The target is flagellar protein FlgN from Oscillospiraceae.

Target sequence: MSLSQVYEDYLQYLEELADTLEQMAEVTKAKNKAARVGDLVTVESLMKKEQVFSMTLRGMDIKREKMLSEMGLQGVPLSKLAENYPAELFDRARKTVERVQNRYTVFHSASEAARVTMEIALHDIERMLPENQPAPRRDKGEPPPRMKTDFRA

Starting minibinder: MKSELEEKKDLIKLVAFFSFMLPLQFSDKNGDKPPENVEEYIIKKLGITKEEYKKYYELYLSFVE

Here is the predicted structure of the unmutated complex.
């Protein structure tokens, strides 16, 4: 494979990575929603999709390392990739890198959204537990007190 | 042996744990600075116990294998 073809192939790899990250962010959101409502069948199905994505990303990582080695760009951070690209591919490389970085940020943000969803769902479950909060001082057989205020001081 | 509500709570925590762990695998490859102590970070973020972290982490490792 020519060196110029490897530069183009790596940009295509990065676009596929961005697509995978986007899909994974959507699966993360759907999984958290399903878990909140106790839809175990849907959660299990989405986790299988995550497993497939995880395997895909691992295979992509092997391919990534091979292409970087062929370009002599091992260890070059993604933020500096375009600066090391041929001039005729610079603008395309810059845009592709920006897309990957954006999709990575969205995927990482899905984790914070998952935390918020978890907190809401756990709070809802805790309200279903048998520990009721009894009404203040209202025992069986007593009418509700007419307190509006009270003890002002 | 746990109630249905406790099993549901465990599932919700496990799902959130995976949602945090998967993106962290890409932080290193993207050149981002990962948390100094991932275990402490996750425990604090999710409000889980260390025992829960250990359990979910073992499940995560078998999941990505």
């Amino acid at each position: 494979m020519s060196l110029s073809q490897v530069y183009e192939d790596y940009l295509q790899y990065l676009e596929e990575l961005a697509d995978t990250l986007e899909q994974m962010a959507e699966v993360t959101k759907a999984k958290n929603k399903a878990a909140r409502v106790g839809d175990l069948v849907t959660v299990e199905s989405l986790m299988k999709k995550e497993q497939v994505f995880s395997m895909t990303l691992r295979g992509m990582d092997i391919k990534r390392e091979k292409m970087l080695s062929e370009m002599g760009l091992q260890g070059v951070p993604l933020s500096k990739l375009a600066e090391n690209y041929p001039a005729e591919l610079f603008d395309r490389a810059r845009k592709t890198v920006e897309r990957v970085q954006n999709r990575y940020t969205v995927f990482h943000s899905a984790s914070e959204a998952a935390r918020v969803t978890m907190e809401i769902a756990l709070h809802d479950i805790e309200r279903m537990l048998p520990e009721n909060q009894p009404a203040p001082r209202r025992d069986k057989g007593e009418p509700p007190p007419r307190m509006k205020t009270d003890f002002r001081a | 042996m746990k109630s249905e509500l406790e099993e549901k709570k465990d599932l919700i925590k496990l799902v959130a744990f995976f949602s945090f762990m998967l993106p962290l695998q890409f932080s290193d490859k993207n050149g981002d600075k990962p948390p100094e102590n991932v275990e402490e970070y996750i425990i604090k973020k999710l409000g889980i116990t260390k025992e829960e972290y250990k359990k979910y982490y073992e499940l995560y490792l078998s999941f990505v294998e």

All structures and outcomes here are computed predictions, not measurements, and real binding may differ.

Q: True or false: the F26L variant is predicted to bind the target less tightly than the starting design, our first baseline?

A: True, it is predicted to bind less tightly. Phe26, in the binder's first helix, rests against the target's Leu21, Leu57, Tyr104 and Phe107, a hydrophobic patch well suited to an aromatic ring. The leucine variant cannot be placed reliably on the target, so there are no new contacts to explain the result. The change is dropped.

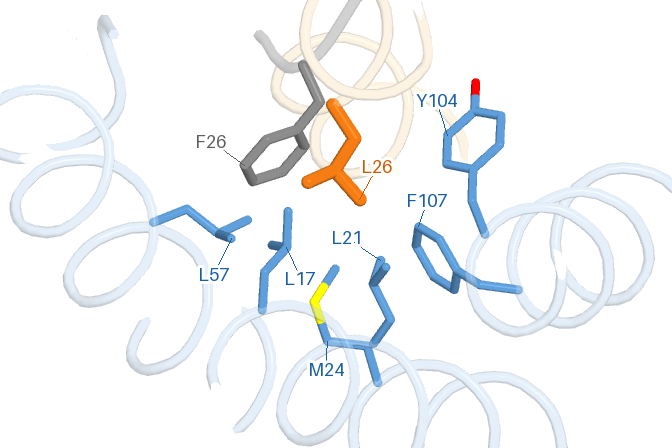
F26L, with the old side chain in gray, the new one in orange and target residues, including Leu21, Leu57 and Phe107, in blue. Here and below, any dashes link polar atoms that lie close in one sampled model; some don't hold up in repeat predictions, and the text doesn't count them.

Q: Can you tell me if K29F+N30I compromises binding?

A: It doesn't; predicted binding is far stronger. In the first helix, Lys29 forms a salt bridge with the target's Asp61, whereas Phe29 settles against the target's Leu17, Arg64 and Leu78. Ile30 lies on the target's Tyr104, as Asn30 does. Covering hydrophobic surface probably outweighs the lost charge pair, though this variant alone cannot divide the credit. Both changes enter the baseline.

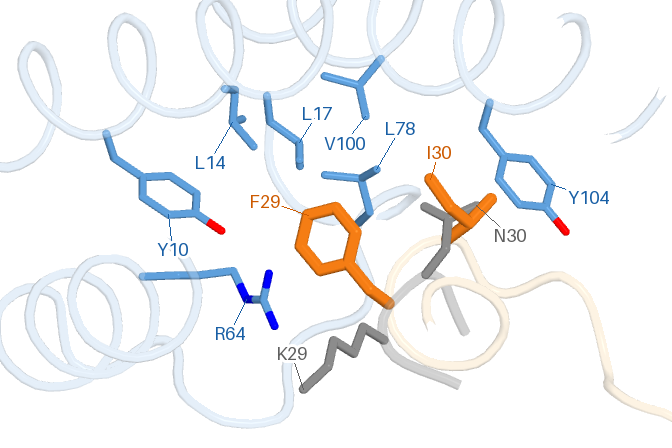
K29F+N30I among the target's Leu17, Arg64, Leu78 and Tyr104.

Q: Would the K9V+K13H variant bind the target better or worse than the baseline?

A: Worse, according to the prediction. Lys9, in the first helix, lies along the target's Leu122 and Ile125 and pairs with its Glu126, while Val9 keeps only Leu122. His13 merely grazes that same leucine, on which Lys13 rests, and the binder shifts. Lysine seems useful here because it offers a long hydrocarbon stem as well as a charged tip. Both lysines stay.

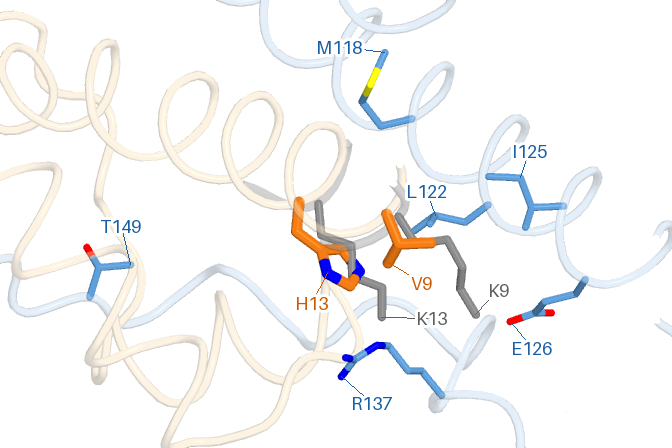
K9V+K13H with the target's Leu122, Ile125 and Glu126.

Q: True or false: P23Y+I30L binds less tightly than the baseline does?

A: True, the modelled binding is weaker. In the first helix, Pro23 sits against the target's Phe107 and His108. Tyr23 keeps both and adds hydrogen bonds to the target's Tyr104 and His108, while Leu30 still touches Tyr104. However, the binder moves, and its Ser19 loses a backbone hydrogen bond to the target's Ser111. The new bonds may not repay that rearrangement, and neither change is kept.

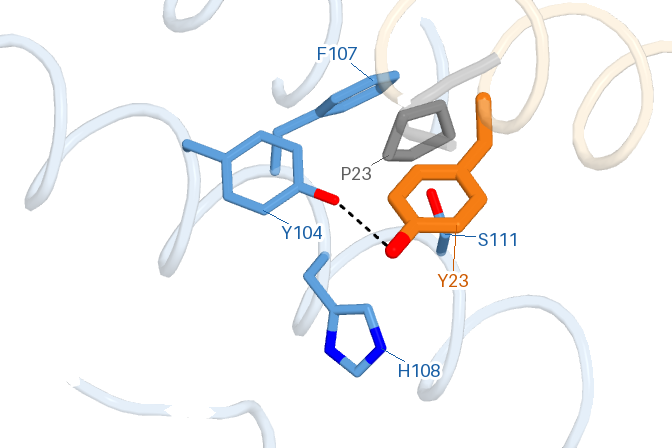
P23Y beside the target's Tyr104, Phe107, His108 and Ser111.

Q: Does F29K+G47N compromise binding?

A: Yes, binding is expected to suffer. Lys29 regains its salt bridge with the target's Asp61 and still touches Arg64, but gives up the target's Leu17 and Leu78. Binder position 47, in a loop, makes no lasting contact as either glycine or asparagine. Lost hydrophobic packing is the likelier cause, although an effect on the loop cannot be excluded. The baseline stands.

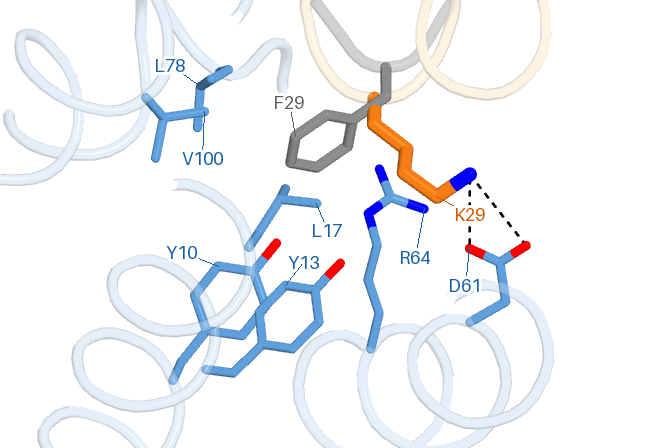
F29K with the target's Leu17, Asp61, Arg64 and Leu78.

Q: Would P23I+F63I bind better or worse than the baseline?

A: It is predicted to bind worse. Ile23 keeps proline's partners and also reaches the target's Ser111, whose hydrogen bond with the binder's Ser19 disappears. In the binder's tail, Phe63 contacts the target's Met47, Glu50 and Gln51, with a backbone hydrogen bond to the last; Ile63 touches only the target's Met55. Either change could be responsible, and both are discarded.

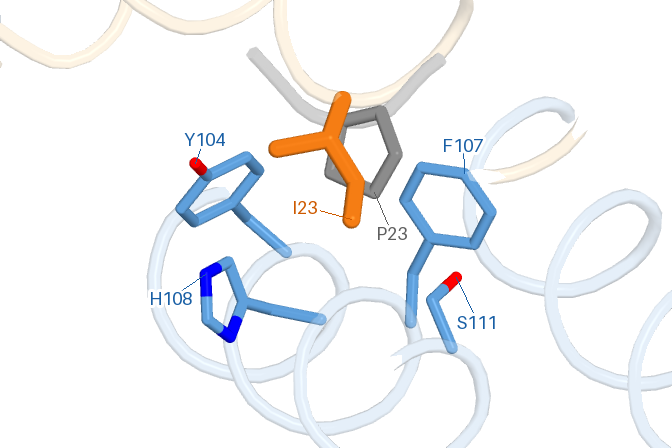
P23I near the target's Phe107, His108 and Ser111.

Q: True or false: the P23Y+F29K variant holds the target less tightly than the baseline does?

A: True, its computed binding is weaker. Tyr23 hydrogen-bonds to the target's Tyr104, but the bond from binder Ser19 to target Ser111 is again missing. Lys29 pairs with the target's Asp61 and touches Leu17, without phenylalanine's contacts to Arg64 and Leu78. Each change has now appeared in two unfavorable pairs, suggesting that these polar contacts are a poor trade. Neither is carried forward.

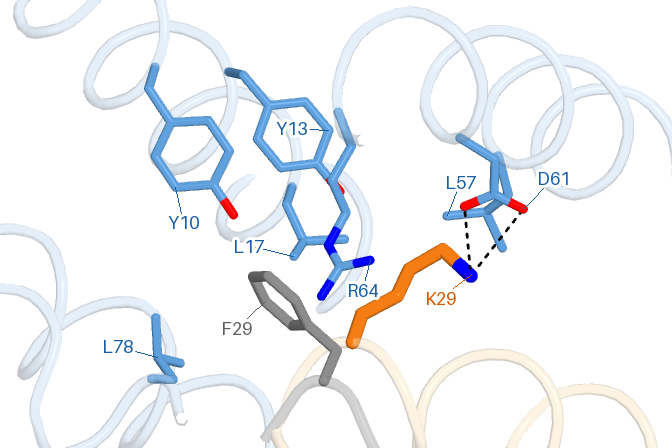
F29K amid the target's Leu17, Leu57, Asp61, Arg64 and Leu78.

Q: Can you tell me whether V15L+P23V compromises binding?

A: No loss is predicted; binding stays about the same. Leu15, in the first helix, gains a backbone hydrogen bond to the target's Lys31 but loses valine's contact with its Ala35. Val23 keeps the target's Phe107 and His108 and adds Tyr104. The binder's Ser19 loses its hydrogen bond here too, so that loss alone probably does not explain the earlier setbacks. The baseline is unchanged.

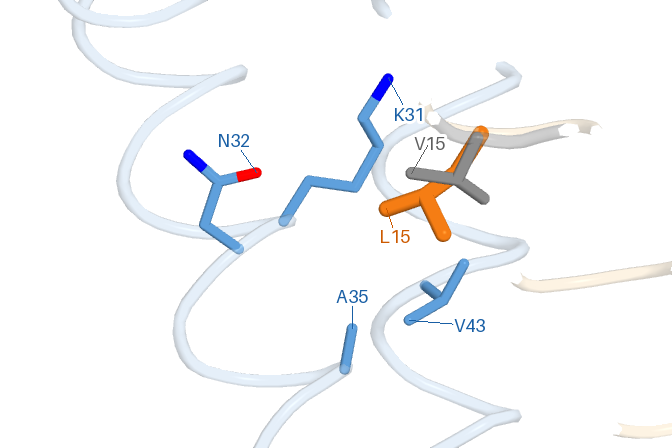
V15L next to the target's Lys31, Asn32, Ala35 and Val43.

Q: Would the I48F+E65A variant bind better or worse than the baseline?

A: Neither; the predicted binding is about the same. Phe48, in a binder loop, reaches the target's Met118, where Ile48 has no regular partner. At the binder's end, Ala65 lacks the backbone hydrogen bond that Glu65 makes to the target's Arg58. The gain and loss may cancel, or both may matter little. Neither change is adopted.

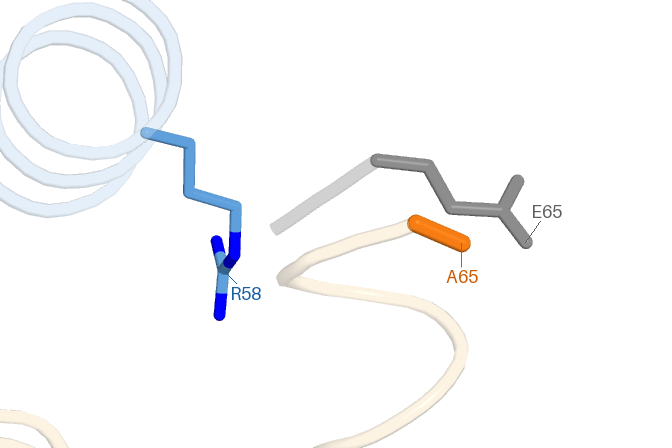
E65A with the target's Arg58.

Q: True or false: K13F+F26Y binds less tightly than the baseline does?

A: True, and the predicted loss is large. Phe13 rests on the target's Leu122 just as lysine does. Tyr26 hydrogen-bonds to the target's Asp61 and touches its Leu17, but leaves Leu21 and Phe107. The hydroxyl may draw the ring away from its hydrophobic seat, although removing the charge at binder position 13 could also contribute. Both changes are rejected.

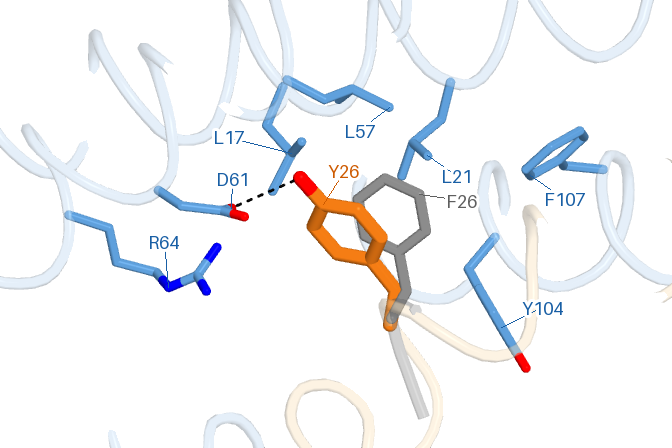
F26Y among the target's Leu17, Leu21, Leu57, Asp61 and Phe107.

Q: Does F29Y+L46W compromise binding?

A: Yes, the modelled binding is much weaker. Tyr29 keeps the target's Leu17 and Arg64 but loses Leu78. In the binder's second helix, Trp46 stays on the target's Arg115 and exchanges Met118 for a hydrogen bond to Glu119, while neighboring binder residue Lys45 loses its salt bridge to the target's Glu112. Both changes sacrifice a hydrophobic partner, which may explain the drop. The baseline remains.

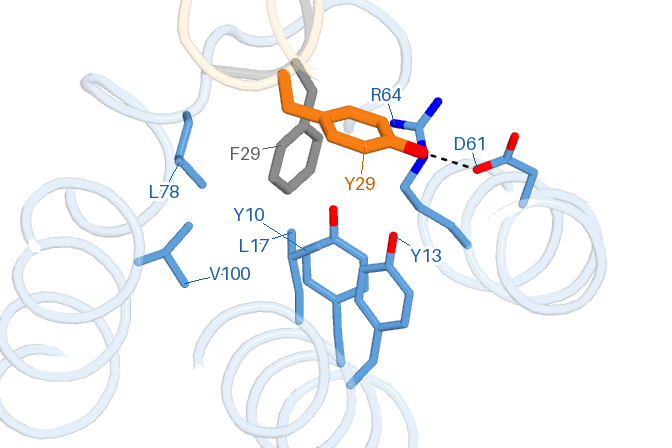
F29Y beside the target's Leu17, Arg64 and Leu78.

Q: Would G47I bind the target better or worse than the baseline?

A: Worse, by prediction. Ile47 only brushes the target's Glu119, and the adjacent binder residue Leu46 loses contact with the target's Arg115. Glycine allows backbone angles that a branched residue resists, so it may help shape the loop after the second helix despite having no steady contact of its own. Gly47 stays.

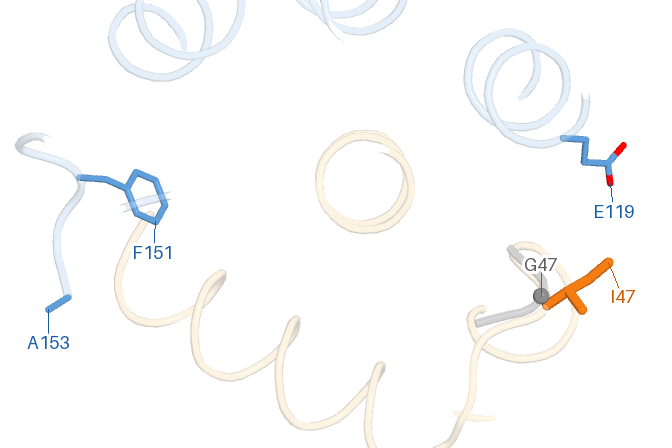
G47I with the target's Glu119, Phe151 and Ala153.

Q: True or false: the V15A variant binds less tightly than the baseline does?

A: False; it is predicted to bind more tightly. Val15 touches the target's Lys31 and Ala35. Ala15 lets go of Ala35 but adds a backbone hydrogen bond to Lys31, and the binder's Ile12 now reaches the target's Leu40. Leu15 makes the same bond in a variant with no net gain, so the benefit may come from a smaller side chain letting the helix settle. V15A joins the baseline.

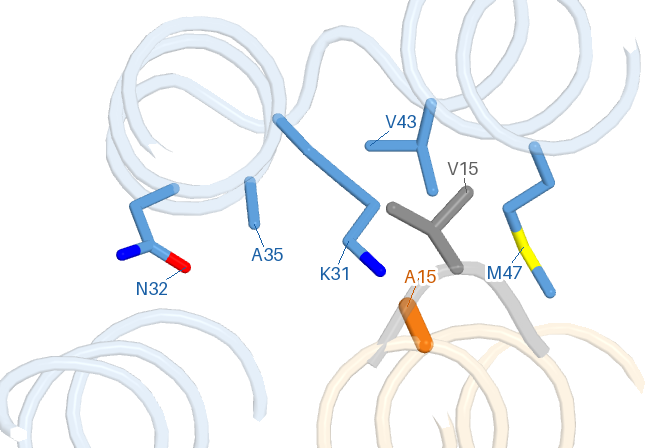
V15A near the target's Lys31, Ala35, Val43 and Met47.

Q: Can you tell me if F63Y compromises binding?

A: It doesn't; predicted binding is intact and roughly equal. In this baseline, Phe63 touches only the target's Gln51. Tyr63 adds a backbone hydrogen bond to that residue and a contact with the target's Met47. The tail appears to accept either ring, though the contacts do not explain why the additions bring no benefit. Phe63 is retained.

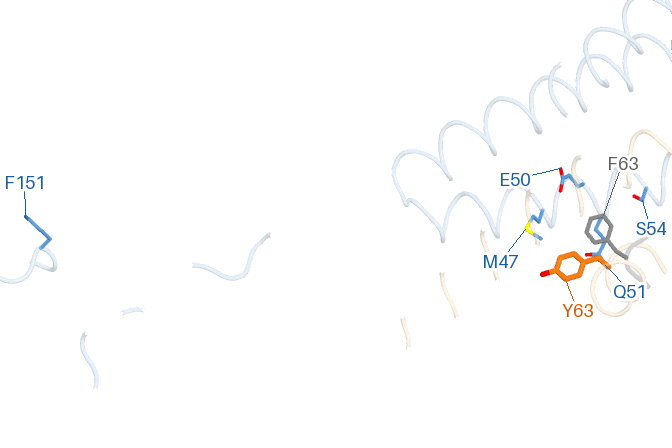
F63Y alongside the target's Met47, Glu50 and Gln51.

Q: Would the D10Y+A15W variant bind better or worse than the baseline?

A: It is expected to bind worse. Position 10, in the first helix, has no consistent target contact before or after. Trp15 spreads across the target's Lys31, Asn32, Ala35, Val43, Ala114, Thr117 and Met118, but loses alanine's backbone hydrogen bond to Lys31. The extra contacts may reflect crowding more than a good fit, although D10Y could share the blame. Neither is kept.

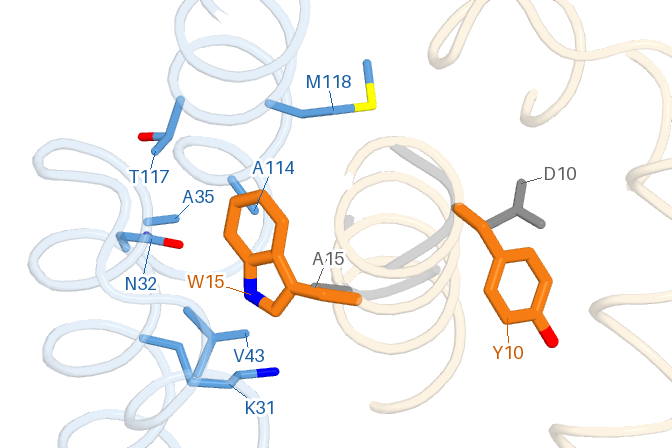
D10Y+A15W with the target's Lys31, Ala35, Val43 and Met118.

Q: True or false: L11K+F26L binds the target less tightly than the baseline does?

A: False; its predicted binding is tighter. Lys11, in the first helix, preserves leucine's contacts with the target's Leu40 and Glu44 and adds a salt bridge to Glu44. Leu26 keeps the target's Leu21, Leu57 and Tyr104 but loses Phe107. Because F26L alone is unfavorable in the starting design, the salt bridge is a tempting explanation. Yet the baseline now includes Phe29, Ile30 and Ala15, which may make leucine more suitable, so the credit remains uncertain. Both changes are kept.

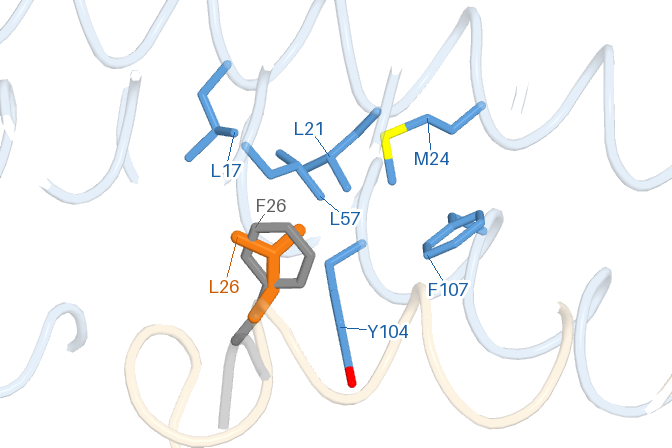
F26L among the target's Leu21, Leu57, Tyr104 and Phe107.

Q: Which design comes out best overall?

A: The one carrying L11K+V15A+F26L+K29F+N30I. It is predicted to bind far better than the starting design, and its interface is modelled with confidence.

Final sequence: MKSELEEKKDKIKLAAFFSFMLPLQLSDFIGDKPPENVEEYIIKKLGITKEEYKKYYELYLSFVE

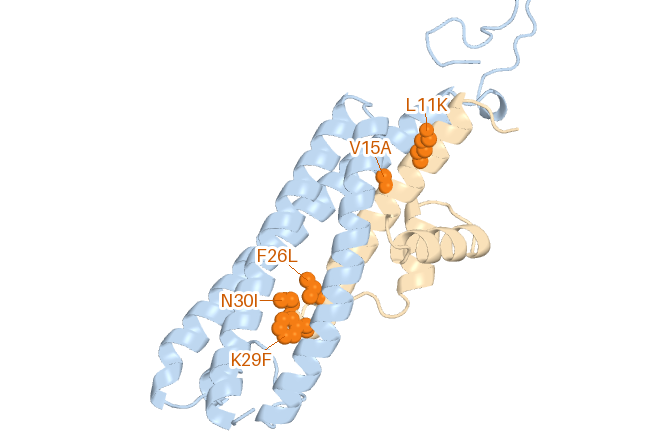
The final complex, with the target in pale blue, the binder in pale orange and side chains that differ from the start as orange spheres.

Q: What does this target want from a binder?

A: The predictions favor a long first helix that lays nonpolar side chains along the target's helices. Near one end, phenylalanine at binder position 29 covers the target's Leu14, Leu17 and Leu78, while Ile30 meets its Tyr104. Position 26 suits phenylalanine or, in the final combination, leucine. Further along, the binder's Leu22 rests on the target's Met24 and Phe107, and its Ile12 and Ala16 on Met118. Compact residues are favored in the middle: alanine at 15, and proline or perhaps valine at 23. Lysines at 9 and 11 combine packing with salt bridges to the target's Glu126 and Glu44, respectively. In the tail, position 63 accepts phenylalanine or tyrosine.

The predictions argue against isoleucine in place of the binder's Gly47. Less certainly, since they come from paired changes, they also disfavor tyrosine at 26 or 29, lysine at 29, tryptophan at 15 or 46, tyrosine or isoleucine at 23, isoleucine at 63, and replacing Lys9 or Lys13. An added hydrogen bond or a larger side chain is not expected to help much if it costs existing hydrophobic packing.